# Shaping a minibinder for TnpV, swap by swap

The target is the TnpV protein from Eubacteriales.

Target sequence: MTVDNFLEFFNFNNSIQSYEKINYDGTKIPKYALEEVIDEPGNKEYNYYSYNFKTGNYNMRRLYWNEGIFTHYLYHQKRDELQEMLNDGSLYKTIMQQVIDTDKKIDDTVKKLENSNNDIQLAKRNNDIEKYKKLLNNLRLIVREDVYKNMVFV

Starting binder sequence: MKEETKKKVEEFMKELADMPQHEQYDKLKEFYEKIKDESEEEKQAVANYLYDEGYSFGAGYIAEQLDE

A model of the two together, with the target as the first chain:
Amino acid sequence: MTVDNFLEFFNFNNSIQSYEKINYDGTKIPKYALEEVIDEPGNKEYNYYSYNFKTGNYNMRRLYWNEGIFTHYLYHQKRDELQEMLNDGSLYKTIMQQVIDTDKKIDDTVKKLENSNNDIQLAKRNNDIEKYKKLLNNLRLIVREDVYKNMVFV
Amino acid sequence: MKEETKKKVEEFMKELADMPQHEQYDKLKEFYEKIKDESEEEKQAVANYLYDEGYSFGAGYIAEQLDE
């Protein structure tokens, strides 16, 4: 994304910028920036921008799905922490790592609880694939909600 | 993109089916090691391909490696 396109389209009214600025042809532009694109039930989307000194353009990365959820929490509930990660350029890597750690915790927890769930094990032994998948999906939804409450919304 | 690299990324994308995101990430890291020594232009082309195919997490991962 060119700097001119960034300046035209970036939502300055619903965003956060790094404290560090770049002098671009007499205009101060942020080294890093984040804008909220969508905040709706079940859909949180952000654009993350980093200035690329090699090209003179912004690299833009869209944060949605799980990344959007983590970003939304930081953006609305943990502004100071978000600002620090934005300033030092660690925000995108931190979000990606949090998504992966959370997904692994969900998956490990589901596997553990599946092994001790009598209904799931009975469906598995009976080769009732449809019931097994349905019960497993329900378990995963419960575990995901609990893991998000304890690992993400802290 | 080189034909060899295109074959590698297409094979990689097939491996991702029906696995959780943290396992897809392990496969992504393995895949990146196969192309790590390619030019920045080739790696950027791979990131663009992954983005266009709907694997934005993988595209972002490769883009971060190029920014380092």
């Amino acid at each position: 994304m060119t700097v001119d396109n960034f300046l035209e389209f970036f939502n300055f009214n619903n965003s956060i910028q790094s404290y560090e600025k770049i002098n671009y042809d007499g205009t101060k532009i942020p080294k890093y920036a984040l804008e909220e694109v969508i905040d709706e039930p079940g859909n949180k989307e952000y654009n993350y921008y980093s200035y690329n000194f090699k090209t003179g353009n912004y690299n833009m990365r869209r944060l949605y799905w799980n990344e959007g959820i983590f970003t939304h929490y930081l953006y609305h509930q943990k502004r100071d922490e978000l600002q620090e990660m934005l300033n030092d350029g660690s925000l995108y890597k931190t979000i990606m790592q949090q998504v992966i750690d959370t997904d692994k915790k969900i998956d490990d927890t589901v596997k553990k609880l599946e092994n001790s769930n009598n209904d799931i094990q009975l469906a598995k032994r009976n080769n009732d694939i449809e019931k097994y998948k349905k019960l497993l999906n329900n378990l995963r939804l419960i575990v995901r909600e609990d893991v998000y409450k304890n690992m993400v919304f802290v | 993109m080189k034909e060899e690299t295109k074959k590698k990324v297409e094979e990689f994308m097939k491996e991702l089916a029906d696995m959780p995101q943290h396992e897809q990430y392990d496969k992504l890291k393995e895949f990146y090691e196969k192309i790590k020594d390619e030019s920045e232009e080739e790696k950027q082309a791979v990131a663009n391909y992954l983005y266009d195919e709907g694997y934005s997490f993988g595209a972002g991962y490769i883009a971060e490696q190029l920014d380092e």

Nothing here has been measured: every structure and every effect on binding comes from a computer prediction.

## The binder's tail and fourth helix

Q: Does glutamine in place of Glu68 make this a better or a worse binder?

A: Neither; predicted binding stays comparable. Glu68, at the binder's tail, forms a salt bridge with the target's Lys93, which the neutral glutamine only grazes. That charge pair seems to contribute little, and the starting design remains the running best.

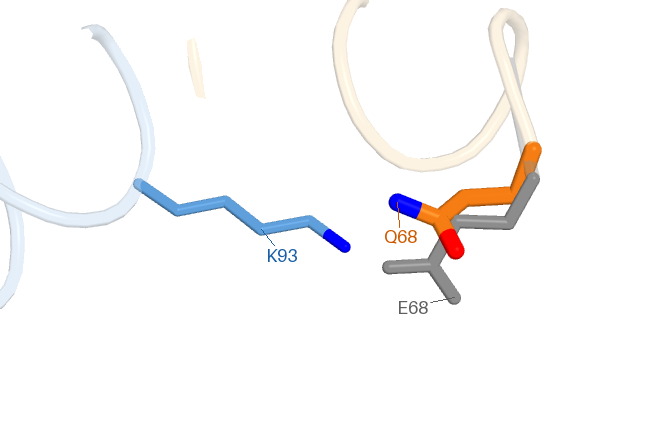
Glutamine (orange) in place of the binder's Glu68 (gray), with the target's Lys93 in blue. Only one of the repeated predictions is pictured each time, with dashes for its possible hydrogen bonds; the discussion ignores those that don't recur across predictions.

Q: Suppose the fourth helix has leucine in place of Phe57 and phenylalanine in place of Tyr61. Is this a poorer binder?

A: Yes, it is predicted to be poorer. Leu57 still rests against the target's Met96 and Ile100 but trades Glu67 for Val99, while position 61 stays on Met96. The binder's Ser56 also loses its hydrogen bond to target Tyr64. Leucine may fill this patch less well than a flat ring, though the trial cannot separate the swaps.

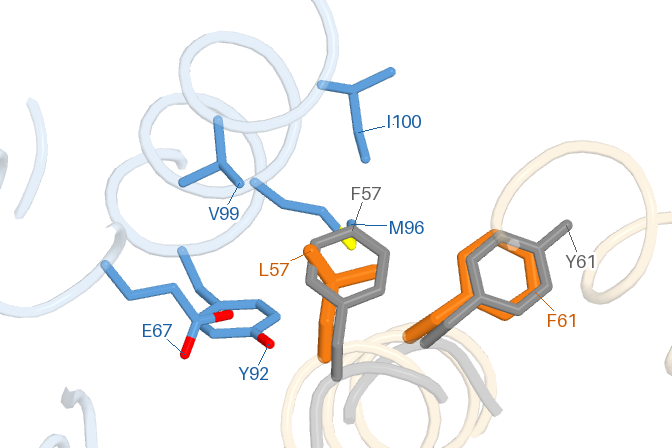
Leucine in place of Phe57 and phenylalanine in place of Tyr61, near target Glu67, Met96, Val99 and Ile100.

Q: Would the binder bind better or worse with aspartate in place of Ser56?

A: Neither; binding is expected to be similar. Aspartate lies against the target's Tyr64 without serine's hydrogen bond. New contacts elsewhere, including a hydrogen bond from binder Tyr51 to target Arg62, may compensate. Ser56 stays.

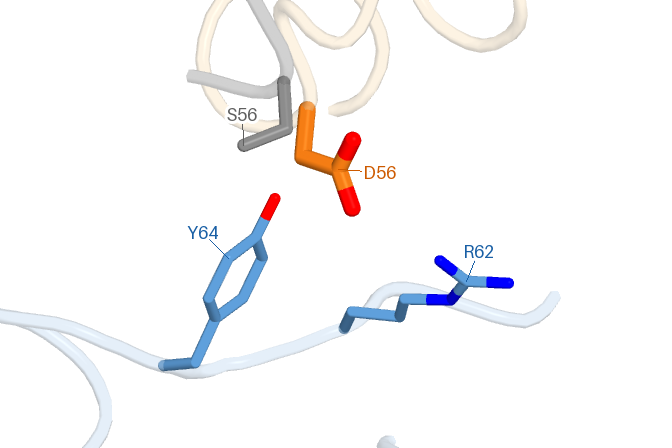
Aspartate in place of Ser56, beside target Arg62 and Tyr64.

## Along the target helix bearing Asp103 and Asp107

Q: True or false: asparagine in place of Pro20, with leucine in place of Tyr51, strengthens binding.

A: True, predicted binding improves. In the loop before the binder's second helix, proline simply leans on the target's Asp107, whereas asparagine donates a hydrogen bond to it. In the third helix, Leu51 settles against target Arg62, where tyrosine had no lasting contact. Binder Ala63 and Glu64 also gain packing on target Arg61 and Lys93, respectively, although Ser56 loses its hydrogen bond. Either swap could be responsible, and both enter the running best.

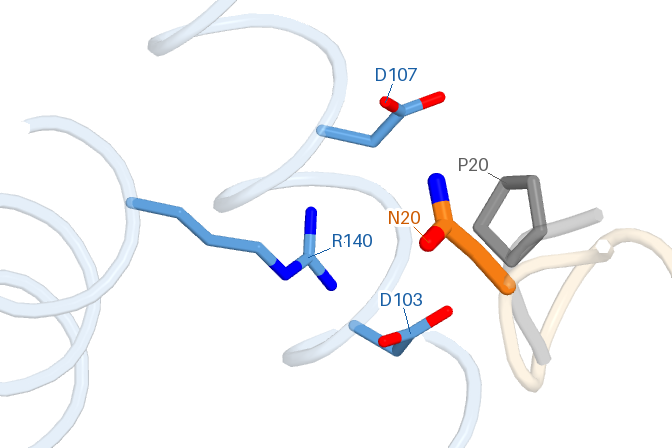
Asparagine in place of Pro20, with target Asp103, Asp107 and Arg140.

Q: Do threonine in place of Gln21, asparagine in place of His22 and phenylalanine in place of Tyr25 make a better or a worse binder?

A: A far worse one, by prediction. In the running best, these second-helix residues cover a broad patch of the target: Gln21 hydrogen-bonds to Asn66 and Glu67, His22 hydrogen-bonds to Asp107, and Tyr25 sits on Ile100. The variant cannot be placed reliably on the target. Shorter side chains at 21 and 22 may fall short of their partners, but no single swap can be blamed.

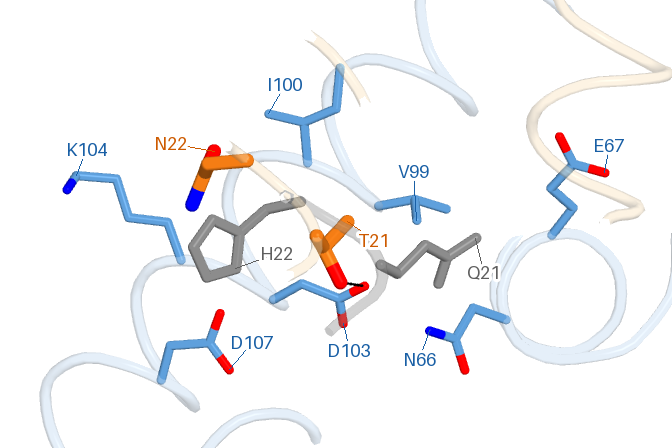
Threonine in place of Gln21 and asparagine in place of His22, near target Asn66, Glu67, Asp103 and Asp107.

Q: Suppose leucine in place of Phe57 comes with glutamine in place of Glu64. Does the binder become poorer?

A: Yes, much poorer in the model. Leu57 keeps the target's Met96 and Ile100 but lets go of Glu67. Farther along the fourth helix, Gln64 reduces a salt bridge with target Arg61 to a hydrogen bond and stops packing against Tyr92 and Lys93. Binder Gln21 also loses its hold on target Glu67 and Val99. The missing charge plausibly adds to a cost from leucine, and neither swap is kept.

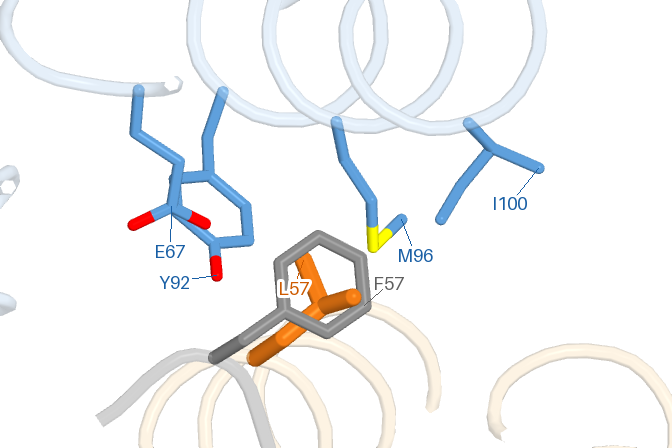
Leucine in place of Phe57, among target Glu67, Tyr92, Met96 and Ile100.

Q: Would binding be better or worse with leucine in place of Gln21 alone?

A: Far worse, the prediction says. Glutamine packs against the target's Val99 and Asp103 while hydrogen-bonding to Asn66 and Glu67; with leucine, no convincing bound arrangement emerges. Leucine has similar bulk but no polar tip, which suggests that this site needs hydrogen bonding as well as shape.

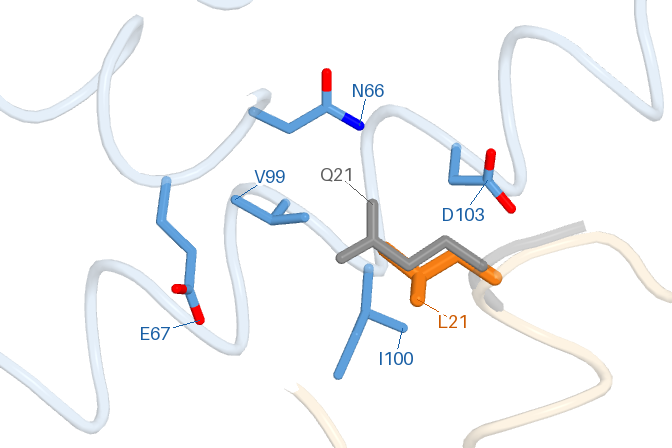
Leucine in place of Gln21, with target Asn66, Glu67, Val99 and Asp103.

Q: True or false: phenylalanine in place of Tyr61, by itself, strengthens binding.

A: False; computed binding is essentially unchanged. Either ring lies against the target's Met96, so the hydroxyl appears dispensable. This also makes Leu57 the likelier culprit in their earlier pairing. The running best keeps Tyr61.

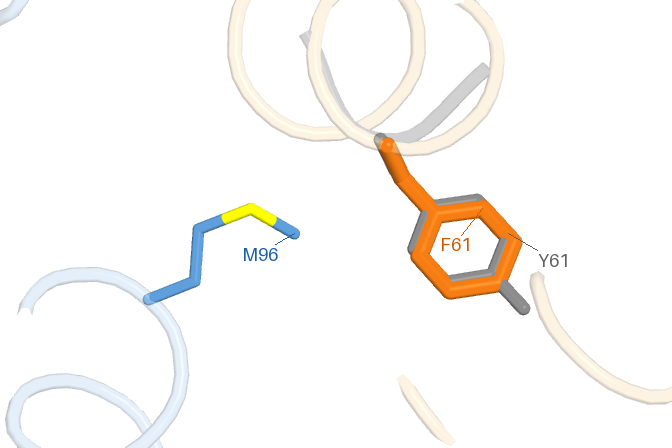
Phenylalanine in place of Tyr61, beside target Met96.

Q: Is the binder better or worse with alanine in place of His22 and leucine in place of Glu40?

A: Much worse, as modelled. His22 nestles against the target's Asp103, Lys104 and Asp107 and hydrogen-bonds to the last of these, while Glu40, in the third helix, only brushes target Lys54. The variant's position on the target is uncertain. Losing the histidine ring looks the likelier cause, though it is not tested alone.

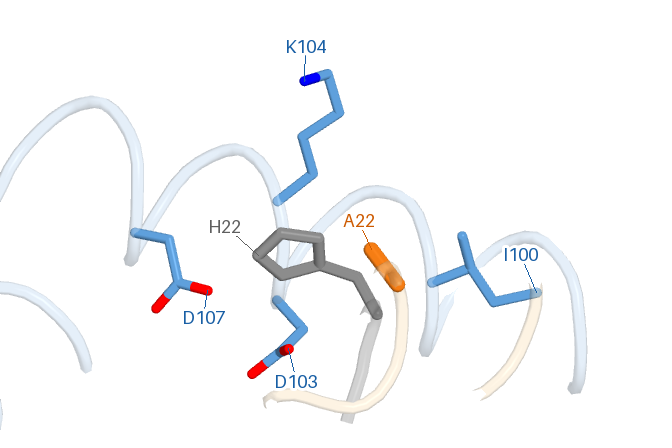
Alanine in place of His22, with target Asp103, Lys104 and Asp107.

Q: Suppose the binder has glutamate in place of Asn20, alanine in place of Gln21 and glutamine in place of Glu68. Is it poorer?

A: Yes, predicted binding is far poorer. There is no dependable complex to inspect, so the old contacts must guide us. Glutamate would put a negative charge where Asn20 bonds to the target's acidic Asp107, and alanine cannot replace Gln21's bonds to target Asn66 and Glu67. Either could hurt. Position 68 has no regular partner in the running best and probably matters less.

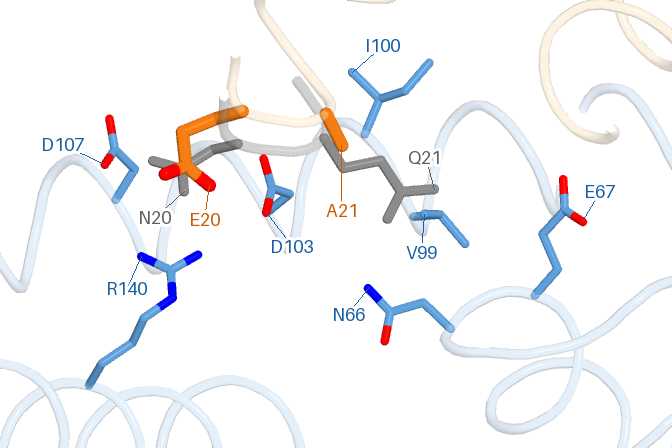
Alanine in place of Gln21 and glutamate in place of Asn20, near target Asn66, Glu67, Asp103 and Asp107.

## The target's strands and the neighbouring helices

Q: Would the binder do better or worse with isoleucine in place of Gly60, phenylalanine in place of Tyr61 and glutamine in place of Asp67?

A: It is expected to bind far worse. Asp67 ties the fourth helix to the target's strands, through hydrogen bonds to Ser50 and Asn59 and a salt bridge with Arg61. Gly60 just skims target Arg61 and Tyr92. The variant finds no clear fit, perhaps because glutamine lacks the charge, because bulky isoleucine crowds the interface, or both.

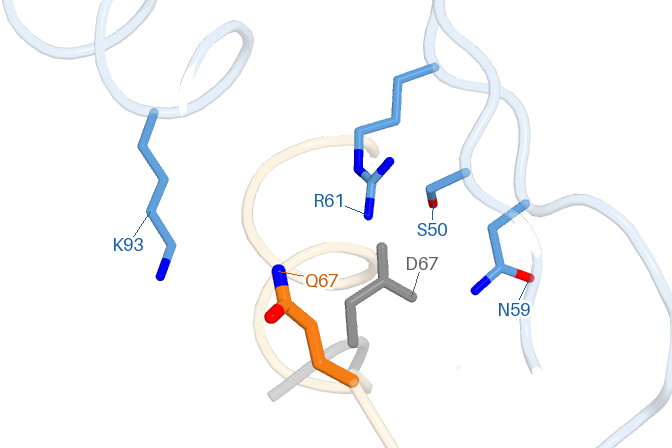
Glutamine in place of Asp67, overlaid on the earlier design's pose, with target Ser50, Asn59 and Arg61.

Q: True or false: histidine in place of Ala47, phenylalanine in place of Tyr61 and glutamine in place of Glu68 together strengthen binding.

A: True, modelled binding improves. Ala47, in the third helix, has no stable contact, but histidine reaches far enough to hydrogen-bond to the backbone of the target's Met60. Phe61 stays on target Met96, and Gln68 remains unengaged. Elsewhere, binder Tyr25 and Ser56 gain packing on target Met96 and Arg62, respectively, while some contacts lapse, including Gln21's bond to target Glu67.

The swaps at 61 and 68 each changed little alone, so His47 is the likeliest contributor, although it is never isolated. All three join the running best.

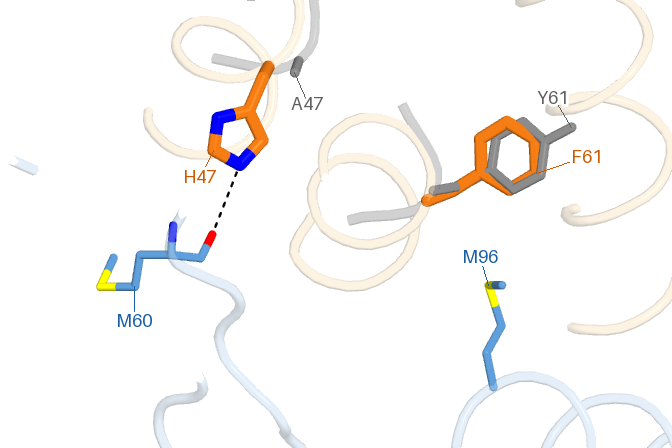
Phenylalanine in place of Tyr61 and histidine in place of Ala47, with target Met60 and Met96.

## Charges on the binder's second helix

Q: Does lysine in place of Glu23 give a better or a worse binder?

A: Neither; the two are predicted to be comparable. Glu23 sits near the target's Asp107, a pairing of like charges. Lysine removes it but finds no steady partner, and binder Phe57 slips off target Glu67. The repulsion may simply be mild. Glu23 stays.

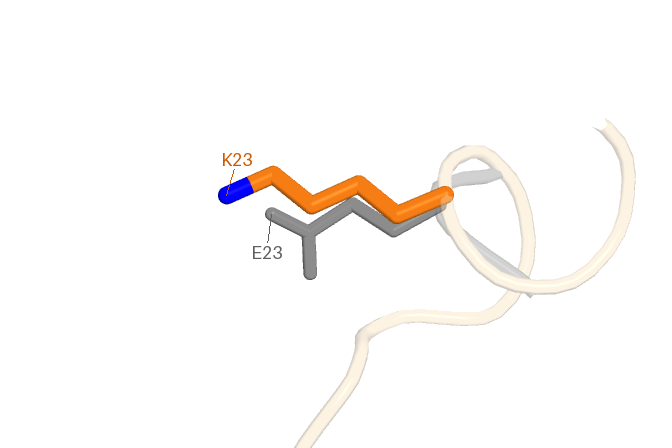
Lysine in place of Glu23, with no target residue near enough to show.

Q: Suppose glutamate stands in place of Gln21. Does that make a poorer binder?

A: Yes, a poorer one by prediction. Glutamate has nearly the same shape and preserves the hydrogen bond to the target's Asn66, along with the contacts to Val99 and Asp103. However, it brings a negative charge close to Asp103. Repulsion probably costs more at this closely packed position than at 23, and Gln21 is retained.

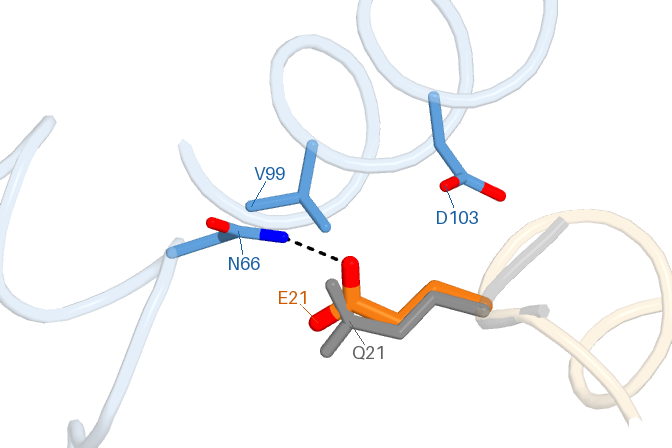
Glutamate in place of Gln21, with target Asn66, Val99 and Asp103.

## Around the target's Asn59 and Arg61

Q: Would the binder bind better or worse with glutamate in place of Asp67?

A: Worse, according to the model. The salt bridge with the target's Arg61 and the hydrogen bond to Ser50 survive, but the bond to Asn59 disappears, and binder Phe57 loses touch with target Glu67. Since the charge is the same, the extra length seems to be what spoils the fit.

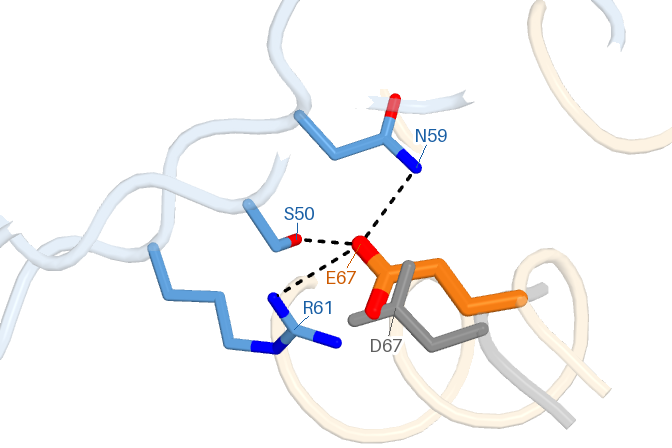
Glutamate in place of Asp67, beside target Ser50, Asn59 and Arg61.

Q: True or false: isoleucine in place of Phe57, with leucine in place of Glu64, strengthens binding.

A: False; predicted binding gets much weaker. The swaps remove the ring that rests on the target's Glu67 and Met96, and the acid that pairs with Arg61 and leans on Tyr92. No trustworthy placement remains. As when these positions changed together before, their separate costs are unknown.

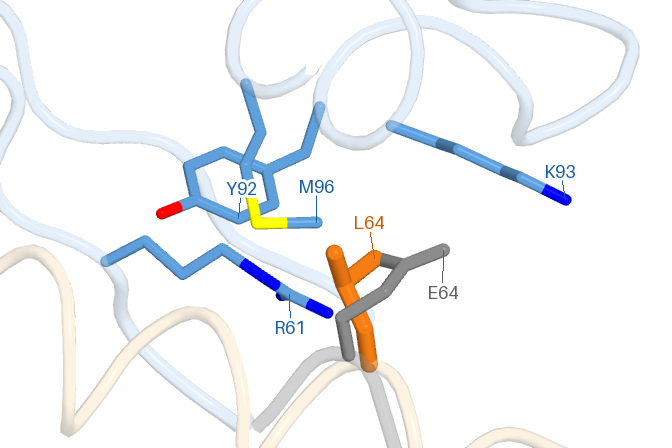
Leucine in place of Glu64, overlaid on the earlier design's pose, with target Arg61, Tyr92, Lys93 and Met96.

Q: Does lysine in place of Asn48 turn this into a better or a worse binder?

A: A better one, by prediction. Neither residue makes lasting contact with the target from this third-helix position, so direct contacts do not explain the gain. One turn away, however, binder Gln44 now packs against the target's Thr55 and hydrogen-bonds to Asn59, hinting at an indirect effect. Lys48 is carried forward.

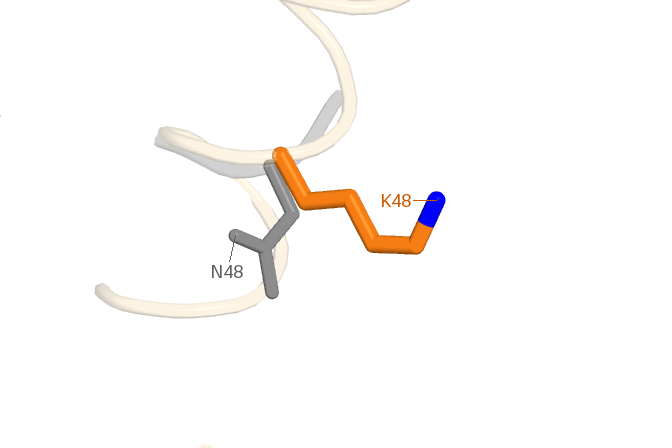
Lysine in place of Asn48, with no target residue close enough to draw.

## What TnpV wants from a binder

The best design overall carries Asn20, His47, Lys48, Leu51, Phe61 and Gln68, and is predicted to bind far better than the starting design.

Final binder sequence: MKEETKKKVEEFMKELADMNQHEQYDKLKEFYEKIKDESEEEKQAVHKYLLDEGYSFGAGFIAEQLDQ

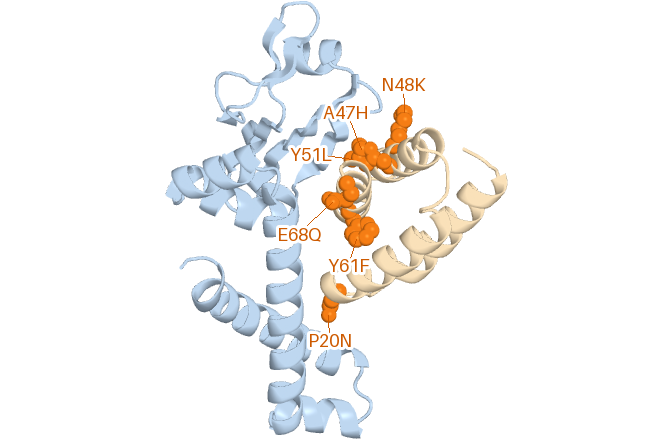
The final complex, with the target pale blue, the binder pale orange and the side chains that differ from the start as orange spheres.

The predictions favor a binder that holds both the target's helices and its strands. Facing the helices, they favor a neutral amide at binder position 21, able to hydrogen-bond to target Asn66 without repelling Asp103. Combined swaps also support His22 and Asn20 as hydrogen-bond partners for target Asp107, and an aromatic ring at binder position 57 against target Met96. At binder position 61, tyrosine and phenylalanine serve about equally.

Facing the strands, the predictions favor acids around target Arg61: the short aspartate at binder position 67 and, less directly shown, glutamate at 64. Every improvement includes a swap in the binder's third helix, with His47 reaching the target's backbone, Leu51 lying against target Arg62, and Lys48 apparently helping indirectly.

The changes to avoid, on these predictions, are a hydrophobic or acidic residue at binder position 21 and a longer acid at 67. Trimming His22, replacing the Phe57 ring, neutralizing Glu64 or Asp67, and enlarging Gly60 are also suspect, though each appears only alongside other swaps. The swaps tried alone at 23, 56 and 68 make little predicted difference, so a visible salt bridge, hydrogen bond or charge clash need not be one that matters.